# Mutating a minibinder against a DUF3168 protein

The target was a DUF3168 domain-containing protein from Alphaproteobacteria.

Target sequence: MTIEGSDIIGALLLEGADLIAVVPADRIRAGRLPEGIPLPALLVRGVSSVARQPLKRNGPVRRTDRVSVTVRADSHRDRKDIISLVRRFCAFRTGQLGGGQNVSVLSAGTGPDVNGPGDSFEKTQDFRVSWDAED

Starting minibinder: GIEDLDYDDPDEVFRYINRVIRRLARRYGGEEDFLRAMRRIARRLLRYEEDFDDDELEDELEDLLRYARDQFREIKAARQ

Here is the predicted structure of the unmutated complex.
């Protein structure tokens, strides 16, 4: 099974007990948020991917994905608090994570505070995720 | 230097961070002194990585220091 960076980030979010207490696991989605989903919710999407020469001779291909995590919340405070929890459980994570080997996660920028559907409060935190990919 | 790192490449950034952690772990025996020194370097690195506001910077800093503390503890445990 081939994993992507979004799978790794999704797994990290699901491991975050303090995050799950605020954003239940069934509201952490890939692809798109269903119409009418209760808030707060998280949307995890892959943005781009690159492959690099292995660090060791004959080693696996090293892949880096940019992954976006969008928070949609009922209030400015909830948006702010949840984006901080997203960072807490993803930034600077390393190891065997979410089915990936030799994973490294860095924060890769945050977007502006914006309004989403129904005047919801949205914000996106990006991450760069590197790991040893199967090829 | 930190101003020349490719912040689009997590592996290059982590290699730098790990090098600093190992250097400071050799210099400091205690976790408190290690984290104080590490905090200064981490703050500089995060300022180059992206334009964090003050609250965002503190969030990222605490996350980086948590990683550094875990690495420091692993290094010290391996020497036992």
């Amino acid at each position: 099974m081939t994993i992507e960076g979004s799978d790794i980030i999704g797994a990290l979010l699901l491991e975050g007990a303090d995050l799950i207490a605020v954003v239940p696991a069934d509201r952490i989605r890939a692809g798109r948020l269903p119409e009418g989903i209760p808030l707060p919710a998280l949307l995890v999407r892959g943005v781009s991917s690159v492959a690099r020469q292995p660090l060791k001779r004959n080693g696996p291909v090293r892949r880096t994905d940019r992954v976006s995590v969008t928070v949609r919340a009922d209030s400015h405070r909830d948006r702010k608090d949840i984006i901080s929890l997203v960072r807490r459980f993803c930034a600077f994570r390393t190891g065997q994570l979410g089915g990936g080997q030799n994973v490294s996660v860095l924060s890769a920028g945050t977007g502006p505070d914006v309004n989403g559907p129904g005047d919801s409060f949205e914000k996106t935190q990006d991450f760069r995720v590197s790991w040893d990919a199967e090829d | 230097g930190i101003e020349d790192l490719d912040y689009d490449d997590p592996d290059e950034v982590f290699r730098y961070i790990n090098r600093v952690i190992r250097r400071l772990a050799r210099r400091y025996g205690g976790e408190e002194d290690f984290l104080r020194a590490m905090r200064r370097i981490a703050r500089r690195l995060l300022r180059y990585e992206e334009d964090f506001d003050d609250d965002e910077l503190e969030d990222e800093l605490e996350d980086l220091l948590r990683y550094a503390r875990d690495q420091f503890r692993e290094i010290k445990a391996a020497r036992q």

All structures and binding effects described here were computed, not measured.

## Helices 1 and 3

Round 1 introduced D11Y into helix 1 of the binder, and the modelled interface deteriorated sharply. The aspartate had formed a salt bridge with target R62, whereas the tyrosine variant could not be placed reliably on the target. Lost charge, added bulk or both may have been responsible. The starting design remained the current lead.

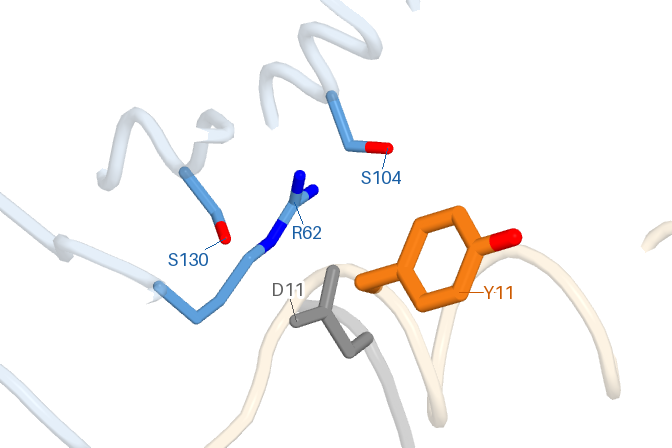
D11Y, with the old side chain in gray, the new one in orange and target R62, S104 and S130 in blue. Dashes in these pictures mark polar contacts in a single prediction; only those that persist from model to model count as bonds in the text.

In round 2, Y67V in binder helix 3 was predicted to be damaging. Valine still touched target F92, as tyrosine had, but binder D63 lost its contact with target A91. A small, branched side chain probably covered F92 less well than a ring, and valine is also less suited to a helix.

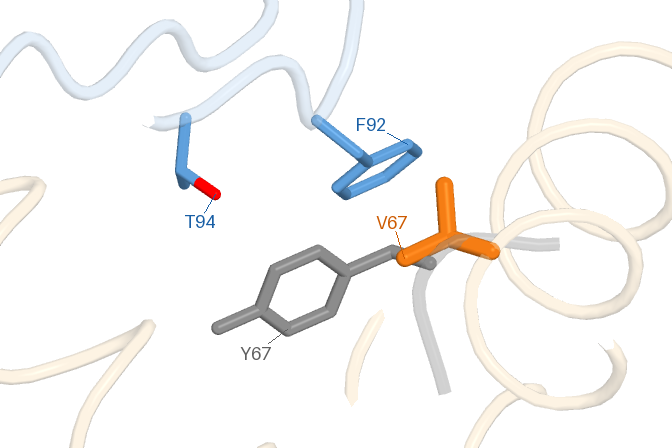
Y67V beside target F92 and T94.

E60D, in the same helix, was predicted to be tolerated in round 3. The shorter acid kept the salt bridge to target R87 but gave up a hydrogen bond to target S107. Elsewhere, binder D6 paired with target R52, and binder E56 hydrogen-bonded to the backbone of target T110. With no net benefit, the mutation was not kept.

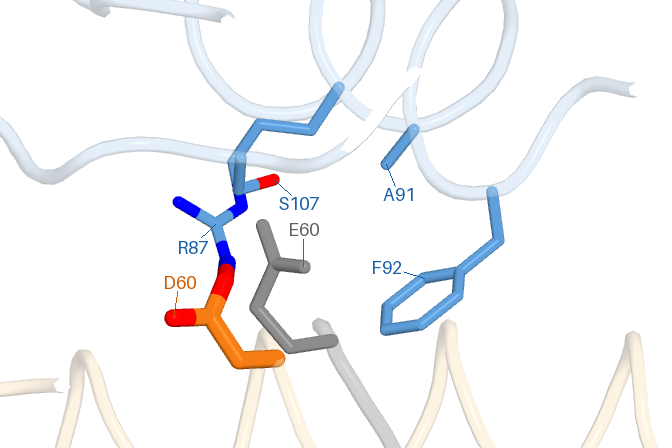
E60D with target R87, A91, F92 and S107.

Round 4 brought D11E to helix 1, and the modelled interface deteriorated severely. Glutamate lay against target R62 and preserved the salt bridge, yet binder D8 lost its salt bridge to target R128, and binder P10 and F14 lost touch with target S130 and V105, respectively. The extra methylene may have displaced these neighbours, which suggests that charge alone was not enough here.

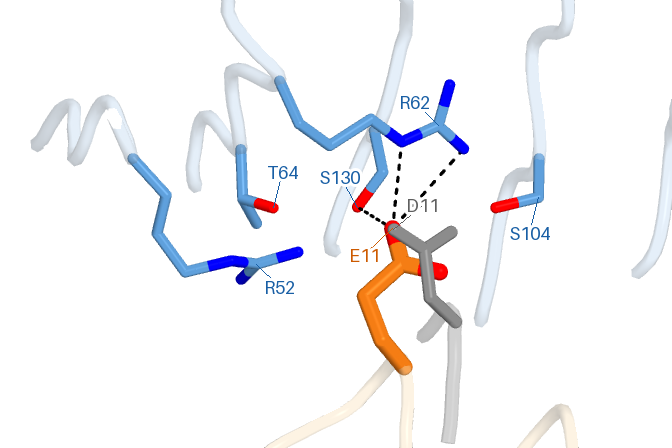
D11E among target R52, R62, T64, S104 and S130.

D11T, in round 5, was predicted to be damaging. A hydrogen bond to target R62 replaced the salt bridge. New contacts formed between binder D6 and target R52, binder P10 and target S104, and binder F52 and target G109, but they apparently could not make up for giving the arginine a neutral partner.

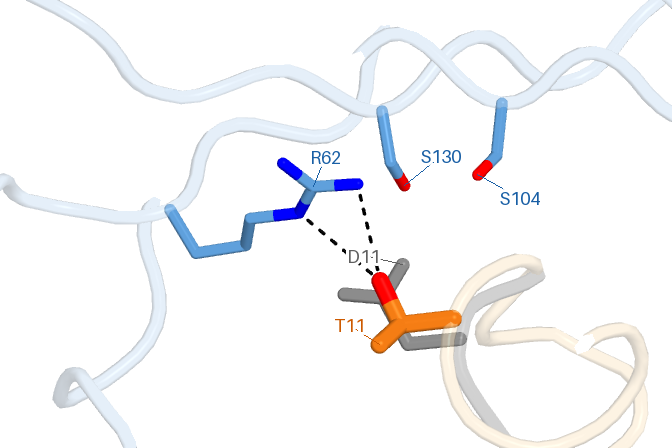
D11T near target R62, S104 and S130.

## The loop and the start of helix 1

Round 6 placed D9W in the binder loop leading into helix 1, and the modelled interface was essentially unchanged. Aspartate had touched only target R52, while tryptophan also spread over target V50, A51, R62 and T64. Binder D6 and E12 gained salt bridges to target R52, although binder P10 lost target T64. A longer list of contacts thus brought no predicted gain, and D9 stayed.

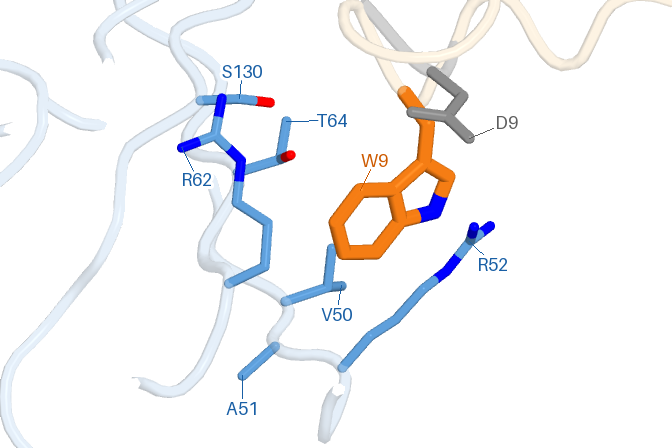
D9W with target V50, A51, R52, R62 and T64.

With P10Y at the start of helix 1, in round 7, the modelled interface deteriorated. Proline had nestled against T64, L106, R128 and S130 on the target's strands. Tyrosine kept all but S130 and hydrogen-bonded to R128, but that arginine lost its salt bridge with binder D8. Binder V13 and F14 also parted from target L106 and V105, respectively, as though the larger ring had pushed the helix outward.

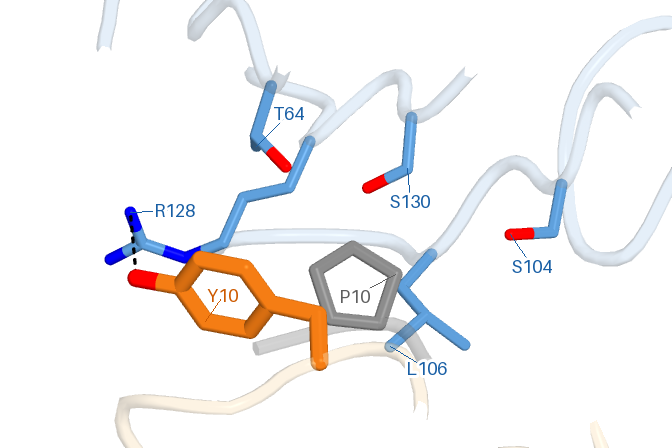
P10Y against target T64, L106, R128 and S130.

## Around target F92

Round 8 tested Y67F in helix 3, which was predicted to be tolerated. Phenylalanine rested on target F92 as tyrosine had, and binder E56 picked up a contact with target T110. Set beside the valine result, this suggested that the ring mattered and its hydroxyl was dispensable. The current lead did not change.

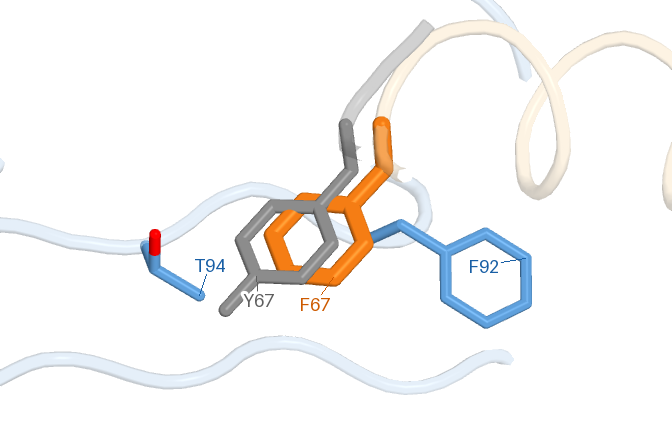
Y67F next to target F92 and T94.

The modelled interface held steady in round 9 with F14L, in helix 1. Phenylalanine had spanned target F92, T94, S104, V105 and L106. Leucine reached only F92, and binder P10 slipped away from target S130. The contacts do not explain why these losses cost so little, though a hydrophobic side chain against F92 may have been sufficient. F14 was retained.

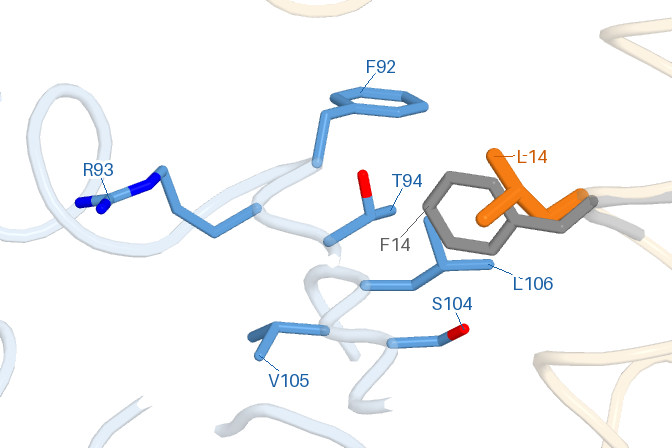
F14L with target F92, T94, S104, V105 and L106.

In round 10, F14N was predicted to be damaging. Asparagine touched target T94 and L106 and made hydrogen bonds to target S104 and the V105 backbone, but it left F92. Binder I17 gained a contact with target F92, while binder D63 lost both that residue and target A91. Polar groups must shed water to enter an interface, so the new hydrogen bonds probably returned less than the hydrophobic contact that phenylalanine and leucine shared.

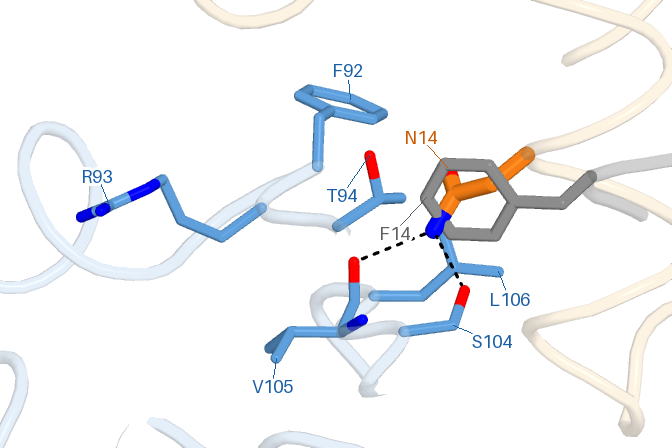
F14N amid target F92, T94, S104, V105 and L106.

Round 11 made Y67N in helix 3, and the modelled interface deteriorated markedly. Asparagine still met target F92 and added a hydrogen bond to its backbone. Farther off, binder D9 and D11 paired with target R52, binder E49 replaced D8 as the salt-bridge partner of target R128, and binder P10 lost target S130. Every residue tried at position 67 had touched F92, so the likely distinction was how much nonpolar surface each offered, with asparagine offering the least.

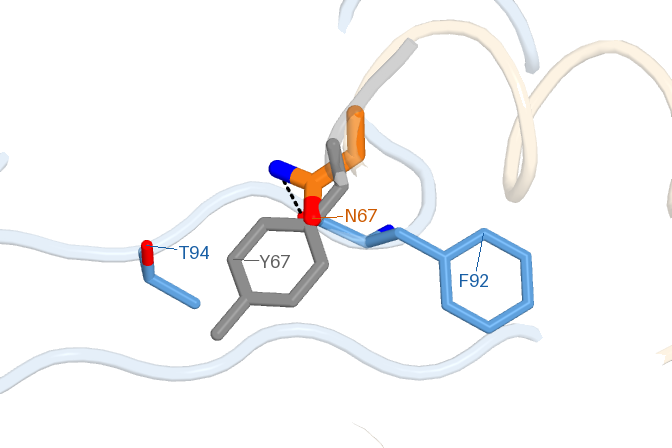
Y67N alongside target F92 and T94.

## The target strands facing helix 1

P10W, in round 12, was predicted to be highly damaging. Proline had fitted against target T64, L106, R128 and S130, but the tryptophan variant yielded no dependable arrangement from which to read contacts. Together with the tyrosine result, this pointed to a site too tight for large rings. Losing proline's rigid backbone at the start of the helix may also have contributed.

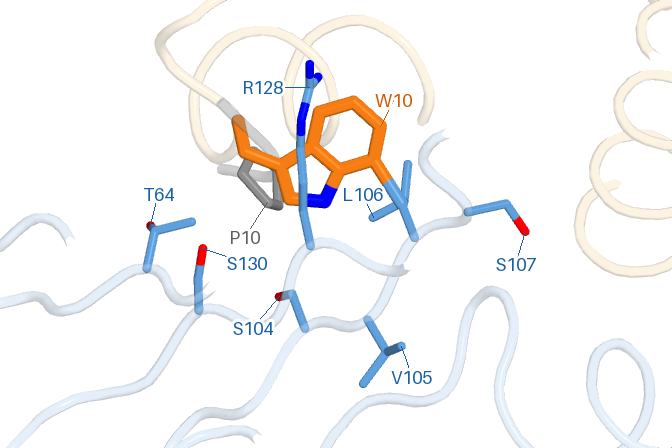
P10W with target T64, L106, R128 and S130.

Round 13 tried D11Q, under which the modelled interface deteriorated. Glutamine leaned on target R62 but could not form the salt bridge. Binder F14 lost target V105, while binder P10 reached target S104 and binder D63 paired with target R87. All the replacements for D11 had fared worse, suggesting that the site needed both a negative charge and a short side chain.

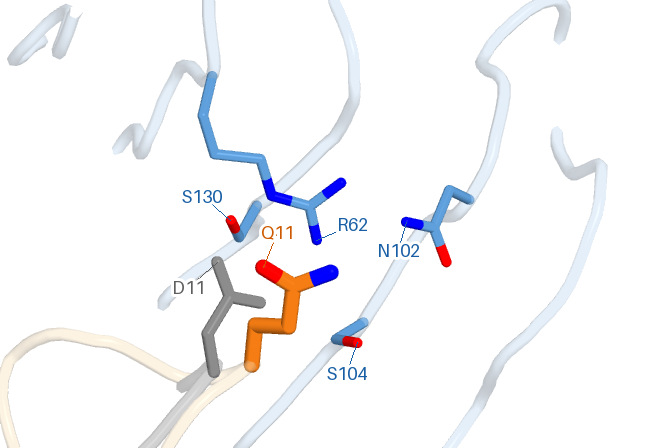
D11Q near target R62, N102, S104 and S130.

## Helices 2 and 3

Round 14 introduced E50M into binder helix 2, and the modelled interface improved. Glutamate had only grazed target A108 and G109, whereas methionine settled against target S107. The backbone of binder D8 gained a hydrogen bond to target R52, and binder D11 and E56 met target L55 and T110, respectively. A flexible, nonpolar side chain plausibly suited this spot better than an acid with no charged partner on the target. This variant became the current lead.

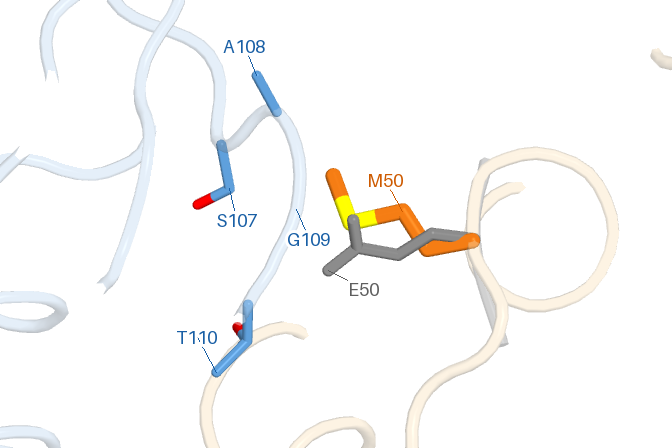
E50M beside target S107, A108, G109 and T110.

D63P, added in helix 3 in round 15, was predicted to be advantageous. In the current lead, aspartate had touched only target A91, while proline also reached target R88. Binder L46 met target F92, binder D9 paired with target R52, and the backbone hydrogen bond of binder D8 moved from target R52 to R128. Binder D11 and F14 lost target L55 and V105, respectively. Proline usually disrupts helices, but here its compact ring or a local bend may have seated the binder better. The mutation was carried forward with E50M.

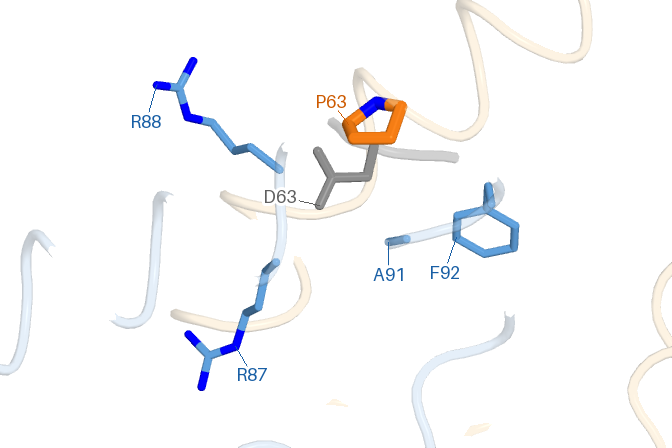
D63P with target R87, R88, A91 and F92.

Round 16 applied Y67F to this new lead and left the modelled interface about the same. The tyrosine now lay against target T94 instead of F92, and phenylalanine did likewise, while binder D59 gained a contact with target R88. The hydroxyl again seemed to add little, and the mutation was not adopted.

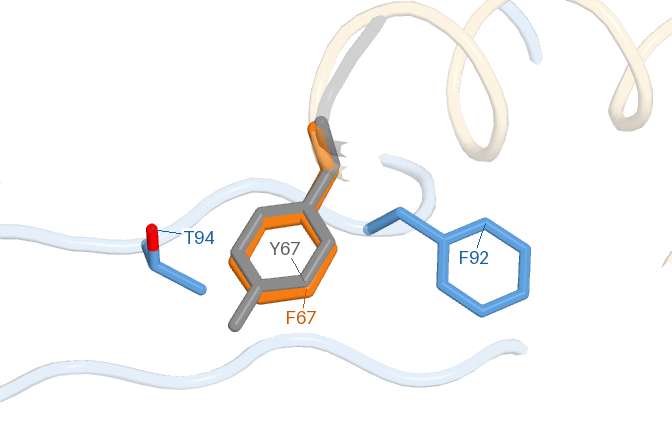
Y67F shown with target F92 and T94.

## What the target wants from a binder

The best design was E50M+D63P, whose modelled interface was greatly improved over the start.

Final sequence: GIEDLDYDDPDEVFRYINRVIRRLARRYGGEEDFLRAMRRIARRLLRYEMDFDDDELEDELEPLLRYARDQFREIKAARQ

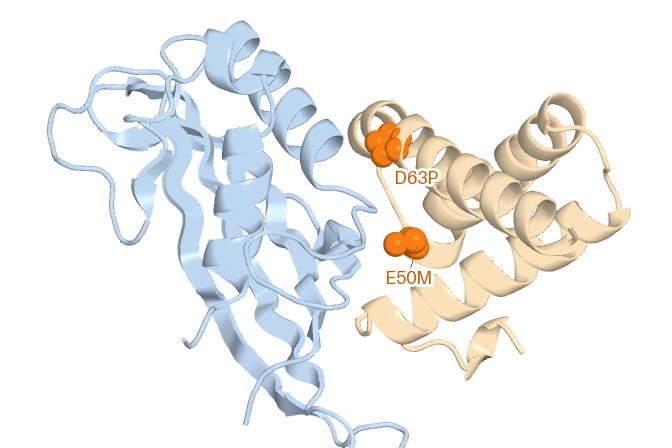
The whole final complex, with the target in pale blue, the binder in pale orange and the side chains changed by E50M+D63P as orange spheres.

Against the target's strands, the predictions favored keeping binder P10 on target T64, L106, R128 and S130, with the short acid D11 paired to target R62. Around target F92 and T94, they favored hydrophobic side chains: phenylalanine or leucine at binder position 14, and an aromatic ring at 67. Binder I17, L46 and L64 also contacted F92 in the final model.

Both predicted gains came from replacing an acid that made no salt bridge to the target with a nonpolar residue. Binder M50 ended up against target L106, and binder P63 against target R88 and A91. Other acids had basic partners, with binder D8, D9, D55 and D59 pairing with target R128, R52, K80 and R87, respectively. In the starting design, position 9 also accepted tryptophan, and position 60 a shorter acid.

The predictions argued against large aromatics at binder position 10, longer or neutral residues at 11, asparagine at 14 or 67, and valine at 67, even when such a mutation offered a new hydrogen bond.